The target is a heavy-metal-associated domain-containing protein from Micromonosporaceae, possibly one domain of a longer chain.

Target sequence: MHEAVTYHLIVSGLSGVLDAVSVNDTLQGLPGVHHAHTSARTGRCVVDADPTTCDPQQLATALTIAGYPTEVEHP

Starting antibody Fv, heavy chain (HC) and light chain (LC), each numbered sequentially from its first residue: VH: EVKLLESGGGLVKPGGSLKLSCTASGISFGTKATSWVRQIPEKRLEWVASITTGDSTNYPDSVAGRFTISRDNVRNILYLQMSSLRSEDTALYYCARGDSLSYWGQGTLVTVSS VL: DIVMTQAAFSNPVTLGTSASISCRSTKSLADFDGDIDLYWYLQKPGQSPQLLIYQNDKRASGVPNRFSSSGSGTDFTLRISRVEAEDVGVYYCAQMLTLPITFGGGTKLEIK

Co-folded model of the target and the binder:
């Protein structure tokens, strides 16, 4: 059993709450994603994921393709 | 003054298709999320489609695969293409604009009946 | 899906007194920033819905300050002080935290 990790993303292109909802739905449909939350106000996105099946750059790429330019936030 | 106006409703047989339109004045559809919400005969409100400024579209399971939201930002028109219509799709259909569904039209009635 | 629950009728109120309308969600509506994605709409007789309250406690433009909303977690209350005849209608709560966007069944405000 793999330990879940938390990824942090910065999402652009959000014009309001419906965009944030669409981002969460997109992420939660991807393999290895357990949970996602996005702030429409700040673009900060927090993703709980299985690191063996889910790579944070793949998440950022998926959101960018969906029309929400996204970067991985690293410490 | 913001005004939204729906059109295209009518009587259709089960399995049929309709395309609804919503026109707007005083506000642009391209700058905020825009949605279709229907009001079912028991007076329940049900969200049926949204399109974001980035053209992401979302639908509930009840209409997914049968309804398509789109918009023409040049003409400032929002559309809902409905197909494979069922009797339970009978409702008054509103367009609503904004992240908080801030502006609503008057609705256009769709009746699906044999 | 997050289910939003309202009683179909409020207790009838006398003009000029206060009314309260309750809404309950099956999950907390707070996001990780503390914003609460709870909305209130009024549908007056023969009209389309109109936004009253957004994000739990913010009044929409043009809404009188006698309308207020509070709550947290899963329990929310819309309060109307000094009820007027024009307040008659059906009040809907809604959540926009998760898809599908869902509405309560509506609460009809009645005047004695």
């Amino acid at each position: 059993m793999h330990e879940a990790v938390t990824y942090h993303l910065i999402v652009s292109g959000l014009s309001g709450v419906l965009d944030a909802v669409s981002v969460n739905d997109t992420l939660q449909g991807l393999p290895g994603v357990h949970h996602a939350h996005t702030s429409a106000r700040t673009g900060r996105c927090v993703v709980d994921a299985d690191p063996t099946t889910c790579d944070p750059q793949q998440l950022a790429t998926a959101l960018t393709i969906a029309g929400y330019p996204t970067e991985v936030e690293h410490p | 003054e913001v005004k939204l106006l729906e059109s295209g409703g009518g009587l259709v047989k089960p399995g049929g298709s309709l395309k609804l339109s919503c026109t707007a004045s005083g506000i642009s559809f391209g700058t905020k999320a825009t949605s279709w919400v229907r009001q079912i005969p028991e007076k329940r409100l049900e969200w049926v489609a949204s399109i974001t400024t980035g053209d992401s579209t979302n639908y509930p399971d009840s209409v997914a695969g049968r309804f398509t939201i789109s918009r023409d930002n040049v003409r400032n028109i929002l559309y809902l293409q409905m197909s494979s219509l069922r009797s339970e799709d009978t409702a008054l259909y509103y367009c609503a604009r904004g992240d908080s569904l801030s502006y609503w039209g008057q609705g256009t009635l769709v009746t699906v009946s044999s | 899906d997050i289910v939003m629950t309202q009683a179909a009728f409020s207790n009838p109120v006398t003009l000029g007194t206060s009314a309260s309308i309750s809404c309950r969600s099956t999950k907390s509506l707070a996001d990780f920033d503390g914003d609460i994605d709870l909305y209130w709409y009024l549908q007056k007789p023969g009209q389309s819905p109109q936004l009253l309250i957004y994000q739990n406690d913010k009044r929409a433009s043009g809404v009188p300050n006698r309308f207020s909303s509070s709550g947290s977690g899963t329990d929310f209350t819309l309060r109307i002080s000094r009820v007027e005849a024009e307040d008659v209608g059906v009040y809907y709560c809604a959540q926009m935290l998760t898809l599908p966007i869902t509405f309560g069944g509506g609460t009809k405000l009645e005047i004695k």

Every structure here is a computed model, and every verdict on binding comes from a predicted interface score, not from a measurement.

## Trial 1: LC I101W

The first mutant carries one swap in CDR-L3, LC I101W, and it is predicted to diminish binding. The parent keeps I101. There, the isoleucine rests against target L18, one greasy side chain against another. The model gives no reliable placement for W101, so its new contacts can't be read. Tryptophan is also hydrophobic but much larger, so a plausible inference is that the space beside L18 doesn't accommodate the extra bulk.

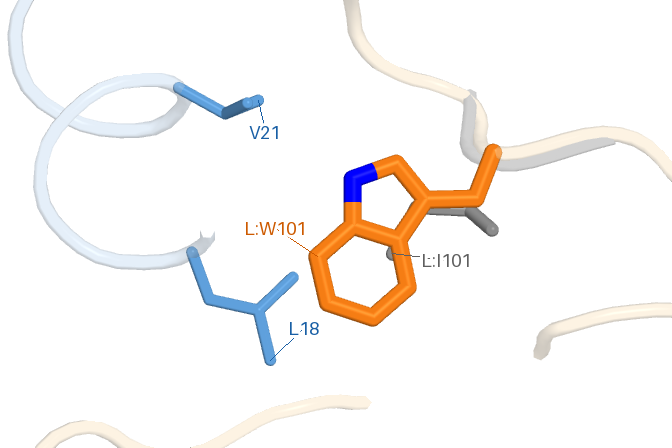
Close-up of LC I101W laid onto the earlier design's pose, near target L18 and V21, with the old side chain gray, the new one orange and the target's residues blue. Here and below, any dashes link polar atoms that lie close in one sampled model; the text goes by what most predictions agree on, which may be fewer bonds.

## Trial 2: HC T52R + D99I

This mutant pairs two heavy-chain swaps, T52R in CDR-H2 and D99I in CDR-H3. Together they are predicted to diminish binding, so neither enters the parent. In the parent, T52 sits against target D19, while the side chain of D99 hydrogen-bonds to the backbone of target G16 and lies against that glycine. The mutant's own pose is too uncertain to interpret. Isoleucine can't form a side-chain hydrogen bond, which may contribute to the loss, but the pair doesn't reveal which swap does the harm.

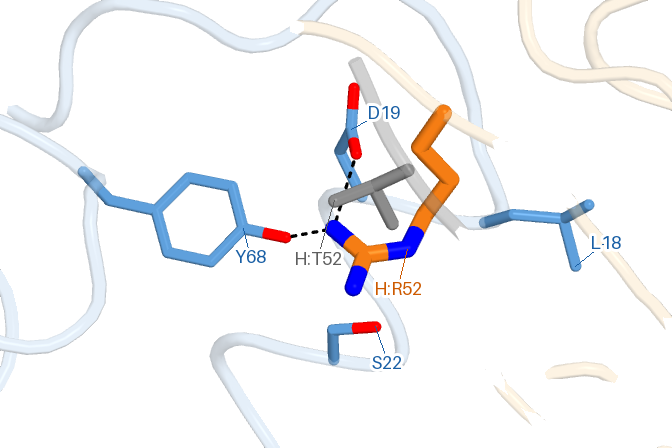
Close-up of HC T52R, with target L18, D19, S22 and Y68.

## Trial 3: HC D99E + LC Y39P

Here HC D99E, in CDR-H3, joins LC Y39P, in CDR-L1. The pair is predicted to leave binding about unchanged, and the parent stands. E99 reaches more of the target than D99 does: it lies against S15, G16 and L18, and its side chain hydrogen-bonds to the backbones of V17 and L18. It also brings a negative charge near target D19. One inference is that this repulsion offsets the added hydrogen bonds. Y39 has only a marginal contact with target V17, and P39 has no lasting one. Since the swaps arrive together, their separate effects stay unknown.

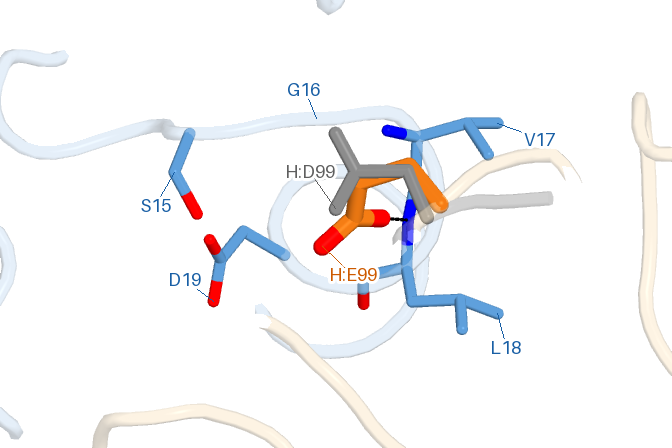
Close-up of HC D99E, with target S15, G16, V17, L18 and D19.

## Trial 4: HC S56T

The swap is HC S56T in CDR-H2, and predicted binding is about the same as the parent's, which keeps S56. The serine leans on target Y68. The threonine turns to different neighbors, resting against V21 and hydrogen-bonding to D25. Elsewhere, LC D33 gains a contact with target T42. Serine and threonine are both small and carry a hydroxyl, so the likely reading is that one modest set of contacts replaces another without net gain.

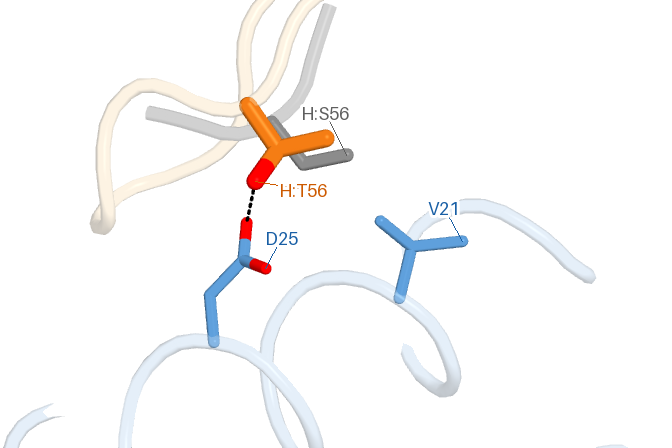
Close-up of HC S56T, the old binder laid onto the new pose, with target V21 and D25.

## Trial 5: HC N58Q + LC D33N

This mutant combines HC N58Q in CDR-H2 with LC D33N in CDR-L1. It is predicted to bind about as well as the parent, so neither swap is carried forward. N58 hydrogen-bonds to target S22; the longer Q58 instead rests against V21 and hydrogen-bonds to D25. On the light chain, D33 hydrogen-bonds to target S39, and N33 keeps that bond while adding one to T42. Both replacements remain polar and still find partners, which may be why the combined prediction hardly moves.

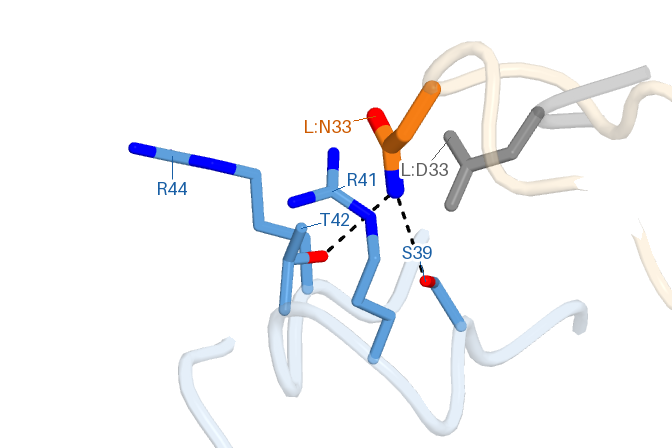
Close-up of LC D33N, with target S39, R41, T42 and R44.

## Trial 6: LC F32W

LC F32W, in CDR-L1, is predicted to leave binding about where it was, and the parent retains F32. The phenylalanine covers target H37, T38, S39 and R44. The tryptophan stays against H37 and R44, and its backbone hydrogen-bonds to H37. Meanwhile LC M96 picks up a contact with target V17. Both side chains are large and aromatic, so it is reasonable to infer that they fill this part of the interface in roughly equivalent ways.

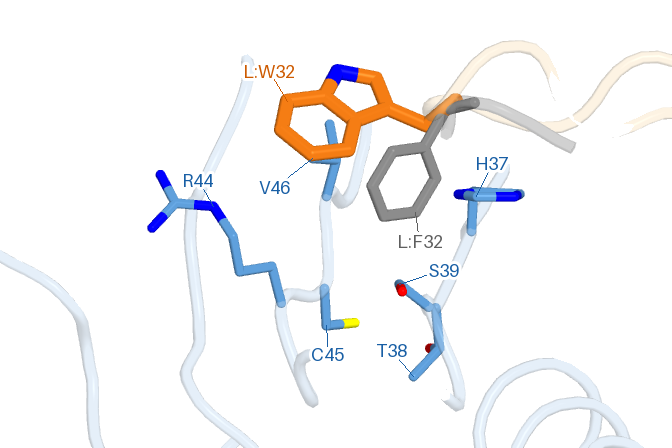
Close-up of LC F32W, with target H37, T38, S39, R44, C45 and V46.

## Trial 7: LC M96I

The single swap LC M96I, in CDR-L3, is predicted to boost binding, and this mutant becomes the parent. M96 has only glancing contact with target V17 and V21, whereas I96 settles against L18. Two heavy-chain residues also gain bonds: T53 hydrogen-bonds to target D19, and the side chain of D99 reaches the backbone of L18. Isoleucine is compact and hydrophobic, which plausibly suits a patch lined by valine and leucine better than flexible methionine does.

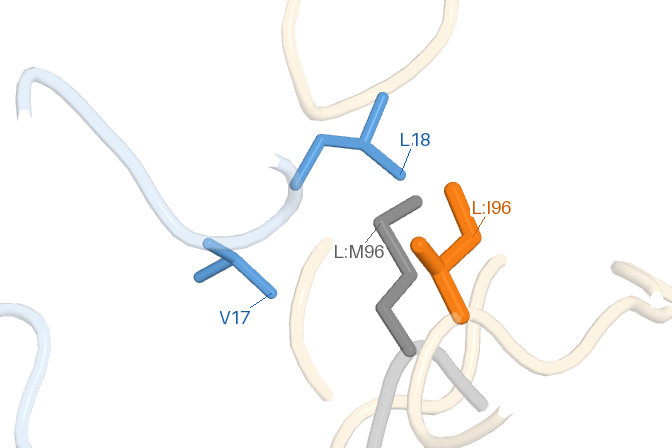
Close-up of LC M96I, with target V17 and L18.

## Trial 8: LC D33Q

On the new parent, LC D33Q in CDR-L1 is predicted to diminish binding, so D33 stays. The aspartate's side chain hydrogen-bonds to target S39 and to the backbone of A40, and it lies against S39 and R41. Q33 is left with only slight contact with S39, R41 and T42. On the heavy chain, K32 loses its bond to the backbone of S15, and T53 loses its bond to D19. Glutamine is polar but uncharged and longer; the likely problem is that it fails to replace the hydrogen bonds it gives up.

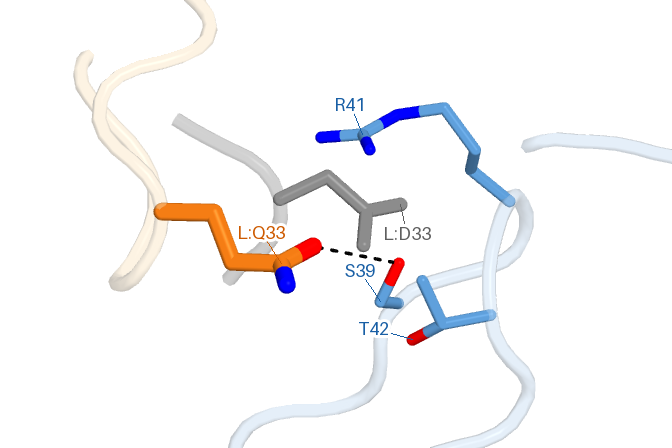
Close-up of LC D33Q, the old binder laid onto the new pose, with target S39, R41 and T42.

## Trial 9: LC D33Y

The same position now takes an aromatic side chain, LC D33Y. Binding is predicted to diminish by a large margin, and the parent again keeps D33. Y33 rests against target S39 and R44, but the aspartate's hydrogen bonds to S39 and the A40 backbone are gone. LC D31 gains contact with H37, while HC D99 loses its bond to the L18 backbone and is no longer close to the like-charged D19. A bulky, neutral ring seems a poor substitute for a small acid in this polar setting.

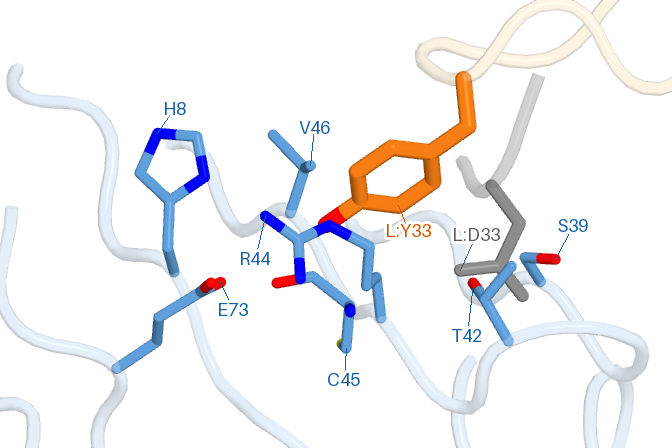
Close-up of LC D33Y, the old binder laid onto the new pose, with target H8, S39, T42, R44, C45, V46 and E73.

## Trial 10: LC F32P

LC F32P puts a much smaller, non-aromatic residue in CDR-L1. Predicted binding is about unchanged, and F32 remains in the parent. The phenylalanine touches target H37, T38, S39 and V46; the proline keeps all of these except V46. HC T53 also loses its hydrogen bond to D19. The retained contacts may explain the near-tie. With the tryptophan result, this suggests that position 32 tolerates quite different shapes.

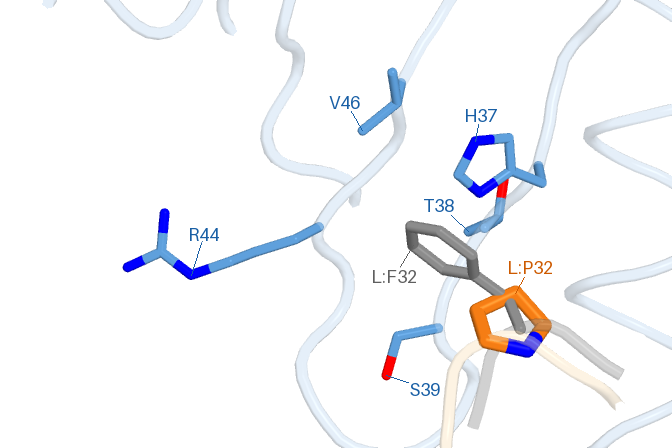
Close-up of LC F32P, with target H37, T38, S39, R44 and V46.

## Trial 11: LC L97Y

LC L97Y, in CDR-L3, is predicted to boost binding strongly, and it becomes the new parent. L97 only grazes target V21, while Y97 lies against H37. LC D31 joins it at H37, HC S56 hydrogen-bonds to Y68, and HC N58 now sits against S22. There are costs too: HC K32 loses the S15 backbone, HC T53 loses D19, and LC I96 moves off L18. An aromatic residue beside the histidine ring is a plausible source of the gain, though the contacts shift widely.

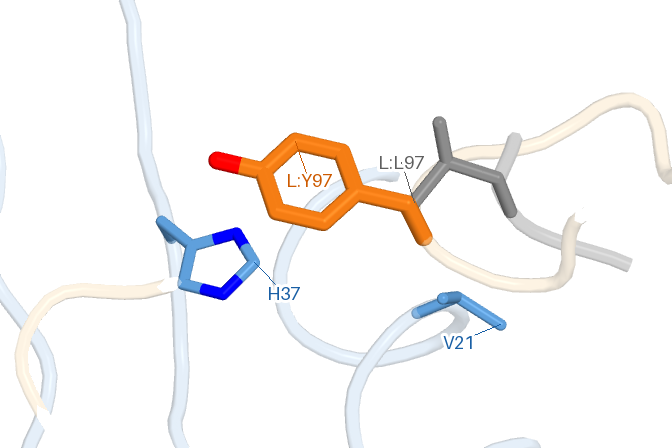
Close-up of LC L97Y, with target V21 and H37.

## Trial 12: LC K58N

LC K58N swaps a charged CDR-L2 residue for a neutral one. It is predicted to make little difference, and the parent keeps K58. Neither side chain has a lasting contact with the target, which fits the flat result.

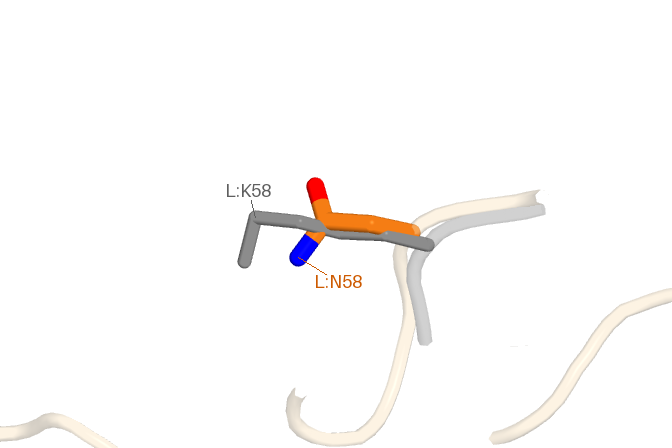
Close-up of LC K58N, with no target residue close enough to be drawn.

## Trial 13: HC T53Y + LC D33E

The two swaps are HC T53Y in CDR-H2 and LC D33E in CDR-L1. Together they are predicted to leave binding about level, so the parent is unchanged. T53 hydrogen-bonds to target S15; Y53 merely rests against it. E33 loses the bond to S39 but keeps the one to T42, the salt bridge with R44 and the backbone hydrogen bond to R41. Around them, HC T52 gains a bond to Y68, HC S56 loses its own, and LC F32 leaves S39. Preserving the acid's charge may help hold the balance, but the pairing prevents a firm verdict on either swap.

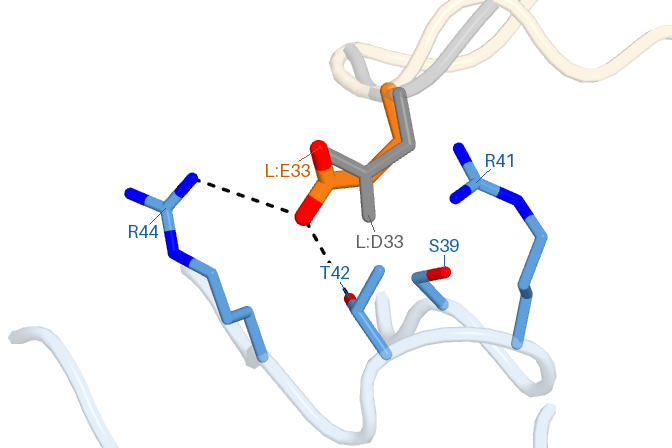
Close-up of LC D33E, with target S39, R41, T42 and R44.

## Trial 14: HC T52V + D99Q

This mutant changes two heavy-chain loops at once, with T52V in CDR-H2 and D99Q in CDR-H3. The pair is predicted to boost binding and becomes the parent. T52 sits against target D19; V52 sits against L18 instead. D99 already bonds to the backbones of V17 and L18, but its negative charge lies near D19. The side chain of Q99 bonds to the backbones of G16, V17, L18 and D19, and to the D19 side chain as well. HC T53 now hydrogen-bonds to D19 and touches Y68, though it gives up S15, and HC S56 loses its bond to Y68. Removing a like-charge clash is a reasonable explanation, but the credit can't be divided between the swaps.

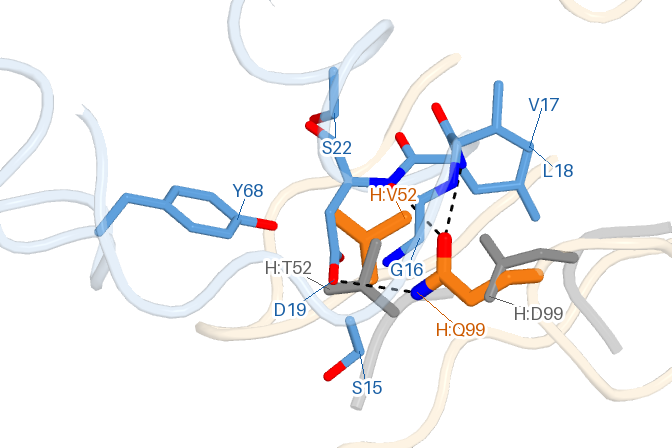
Close-up of HC D99Q and T52V, with target S15, G16, V17, L18, D19, S22 and Y68.

## Trial 15: HC Q99S

HC Q99S tests a shorter polar residue in CDR-H3 and is predicted to diminish binding. Q99 stays in the parent. S99 still bonds to the backbones of V17 and L18 and touches G16 and L18, but it loses S15, the backbones of G16 and D19, and the D19 side chain. LC D35 also loses its close contact with R41. The likely reason is size: serine is too short to keep glutamine's full set of partners.

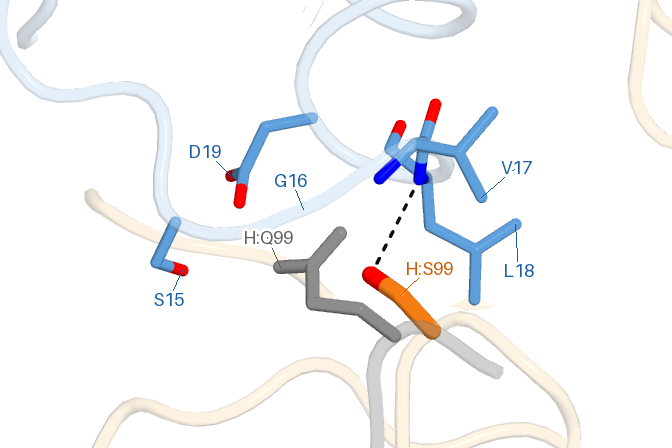
Close-up of HC Q99S, with target S15, G16, V17, L18 and D19.

## Trial 16: HC S56I + T57I

Two neighboring CDR-H2 residues become hydrophobic here, HC S56I and T57I. Predicted binding is about the same, and neither swap is adopted. S56 has only faint contact with target S22 and A66, while I56 lies against A66 and Y68. Position 57 has no lasting contact before or after. The added contact at 56 doesn't translate into a predicted gain, and the contacts don't show why.

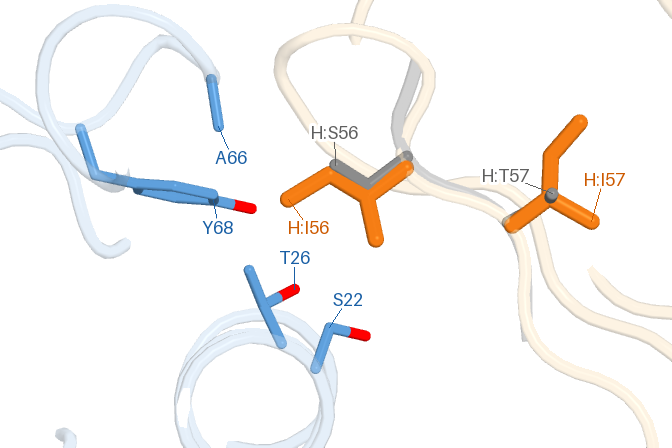
Close-up of HC S56I and T57I, with target S22, T26, A66 and Y68.

## The best design

The best design is the parent left standing: the starting antibody with LC M96I, LC L97Y, HC T52V and HC D99Q. It is predicted to bind far better than the start.

Final heavy and light chains: VH: EVKLLESGGGLVKPGGSLKLSCTASGISFGTKATSWVRQIPEKRLEWVASIVTGDSTNYPDSVAGRFTISRDNVRNILYLQMSSLRSEDTALYYCARGQSLSYWGQGTLVTVSS VL: DIVMTQAAFSNPVTLGTSASISCRSTKSLADFDGDIDLYWYLQKPGQSPQLLIYQNDKRASGVPNRFSSSGSGTDFTLRISRVEAEDVGVYYCAQIYTLPITFGGGTKLEIK

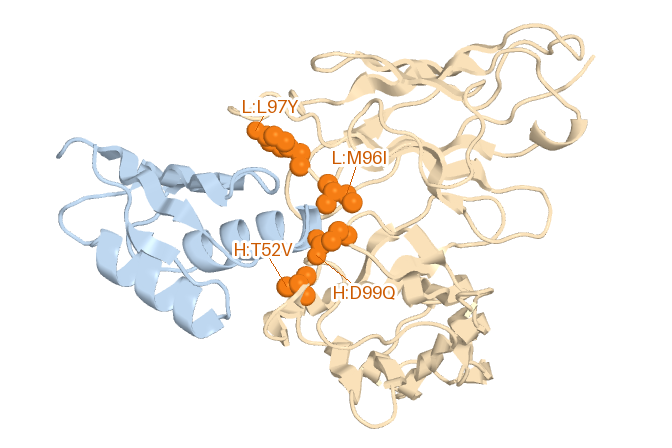
The whole final complex, with the target pale blue, the binder pale orange, and the side chains that differ from the start as orange spheres.

## What this target wants from a binder

The predictions favor a binder that treats the surface as two neighboring regions. Around target S15 to D19, HC 99 carries much of the interface. It favors a neutral polar side chain long enough to reach several backbone groups and D19: glutamine outranks serine directly, while its advantage over aspartate comes only alongside T52V. Valine at HC 52 is therefore promising but unproven alone, and arginine there appears only in a losing pair.

Near target V17, L18 and V21, the light chain favors compact hydrophobic residues. Isoleucine suits LC 96 better than methionine, and LC 101 is better left as isoleucine than enlarged to tryptophan. At LC 97, tyrosine beside H37 brings the largest predicted gain of any single swap.

Around S39, R41, T42 and R44, LC 33 favors a short acid that keeps its polar partners. Glutamine and especially tyrosine are best avoided; asparagine and glutamate hold level, but only in paired swaps. LC D35, which forms a salt bridge with R41, is never varied, so its importance is only inferred. LC 32 and HC 56 look tolerant, and LC 58, far from the target, offers little leverage.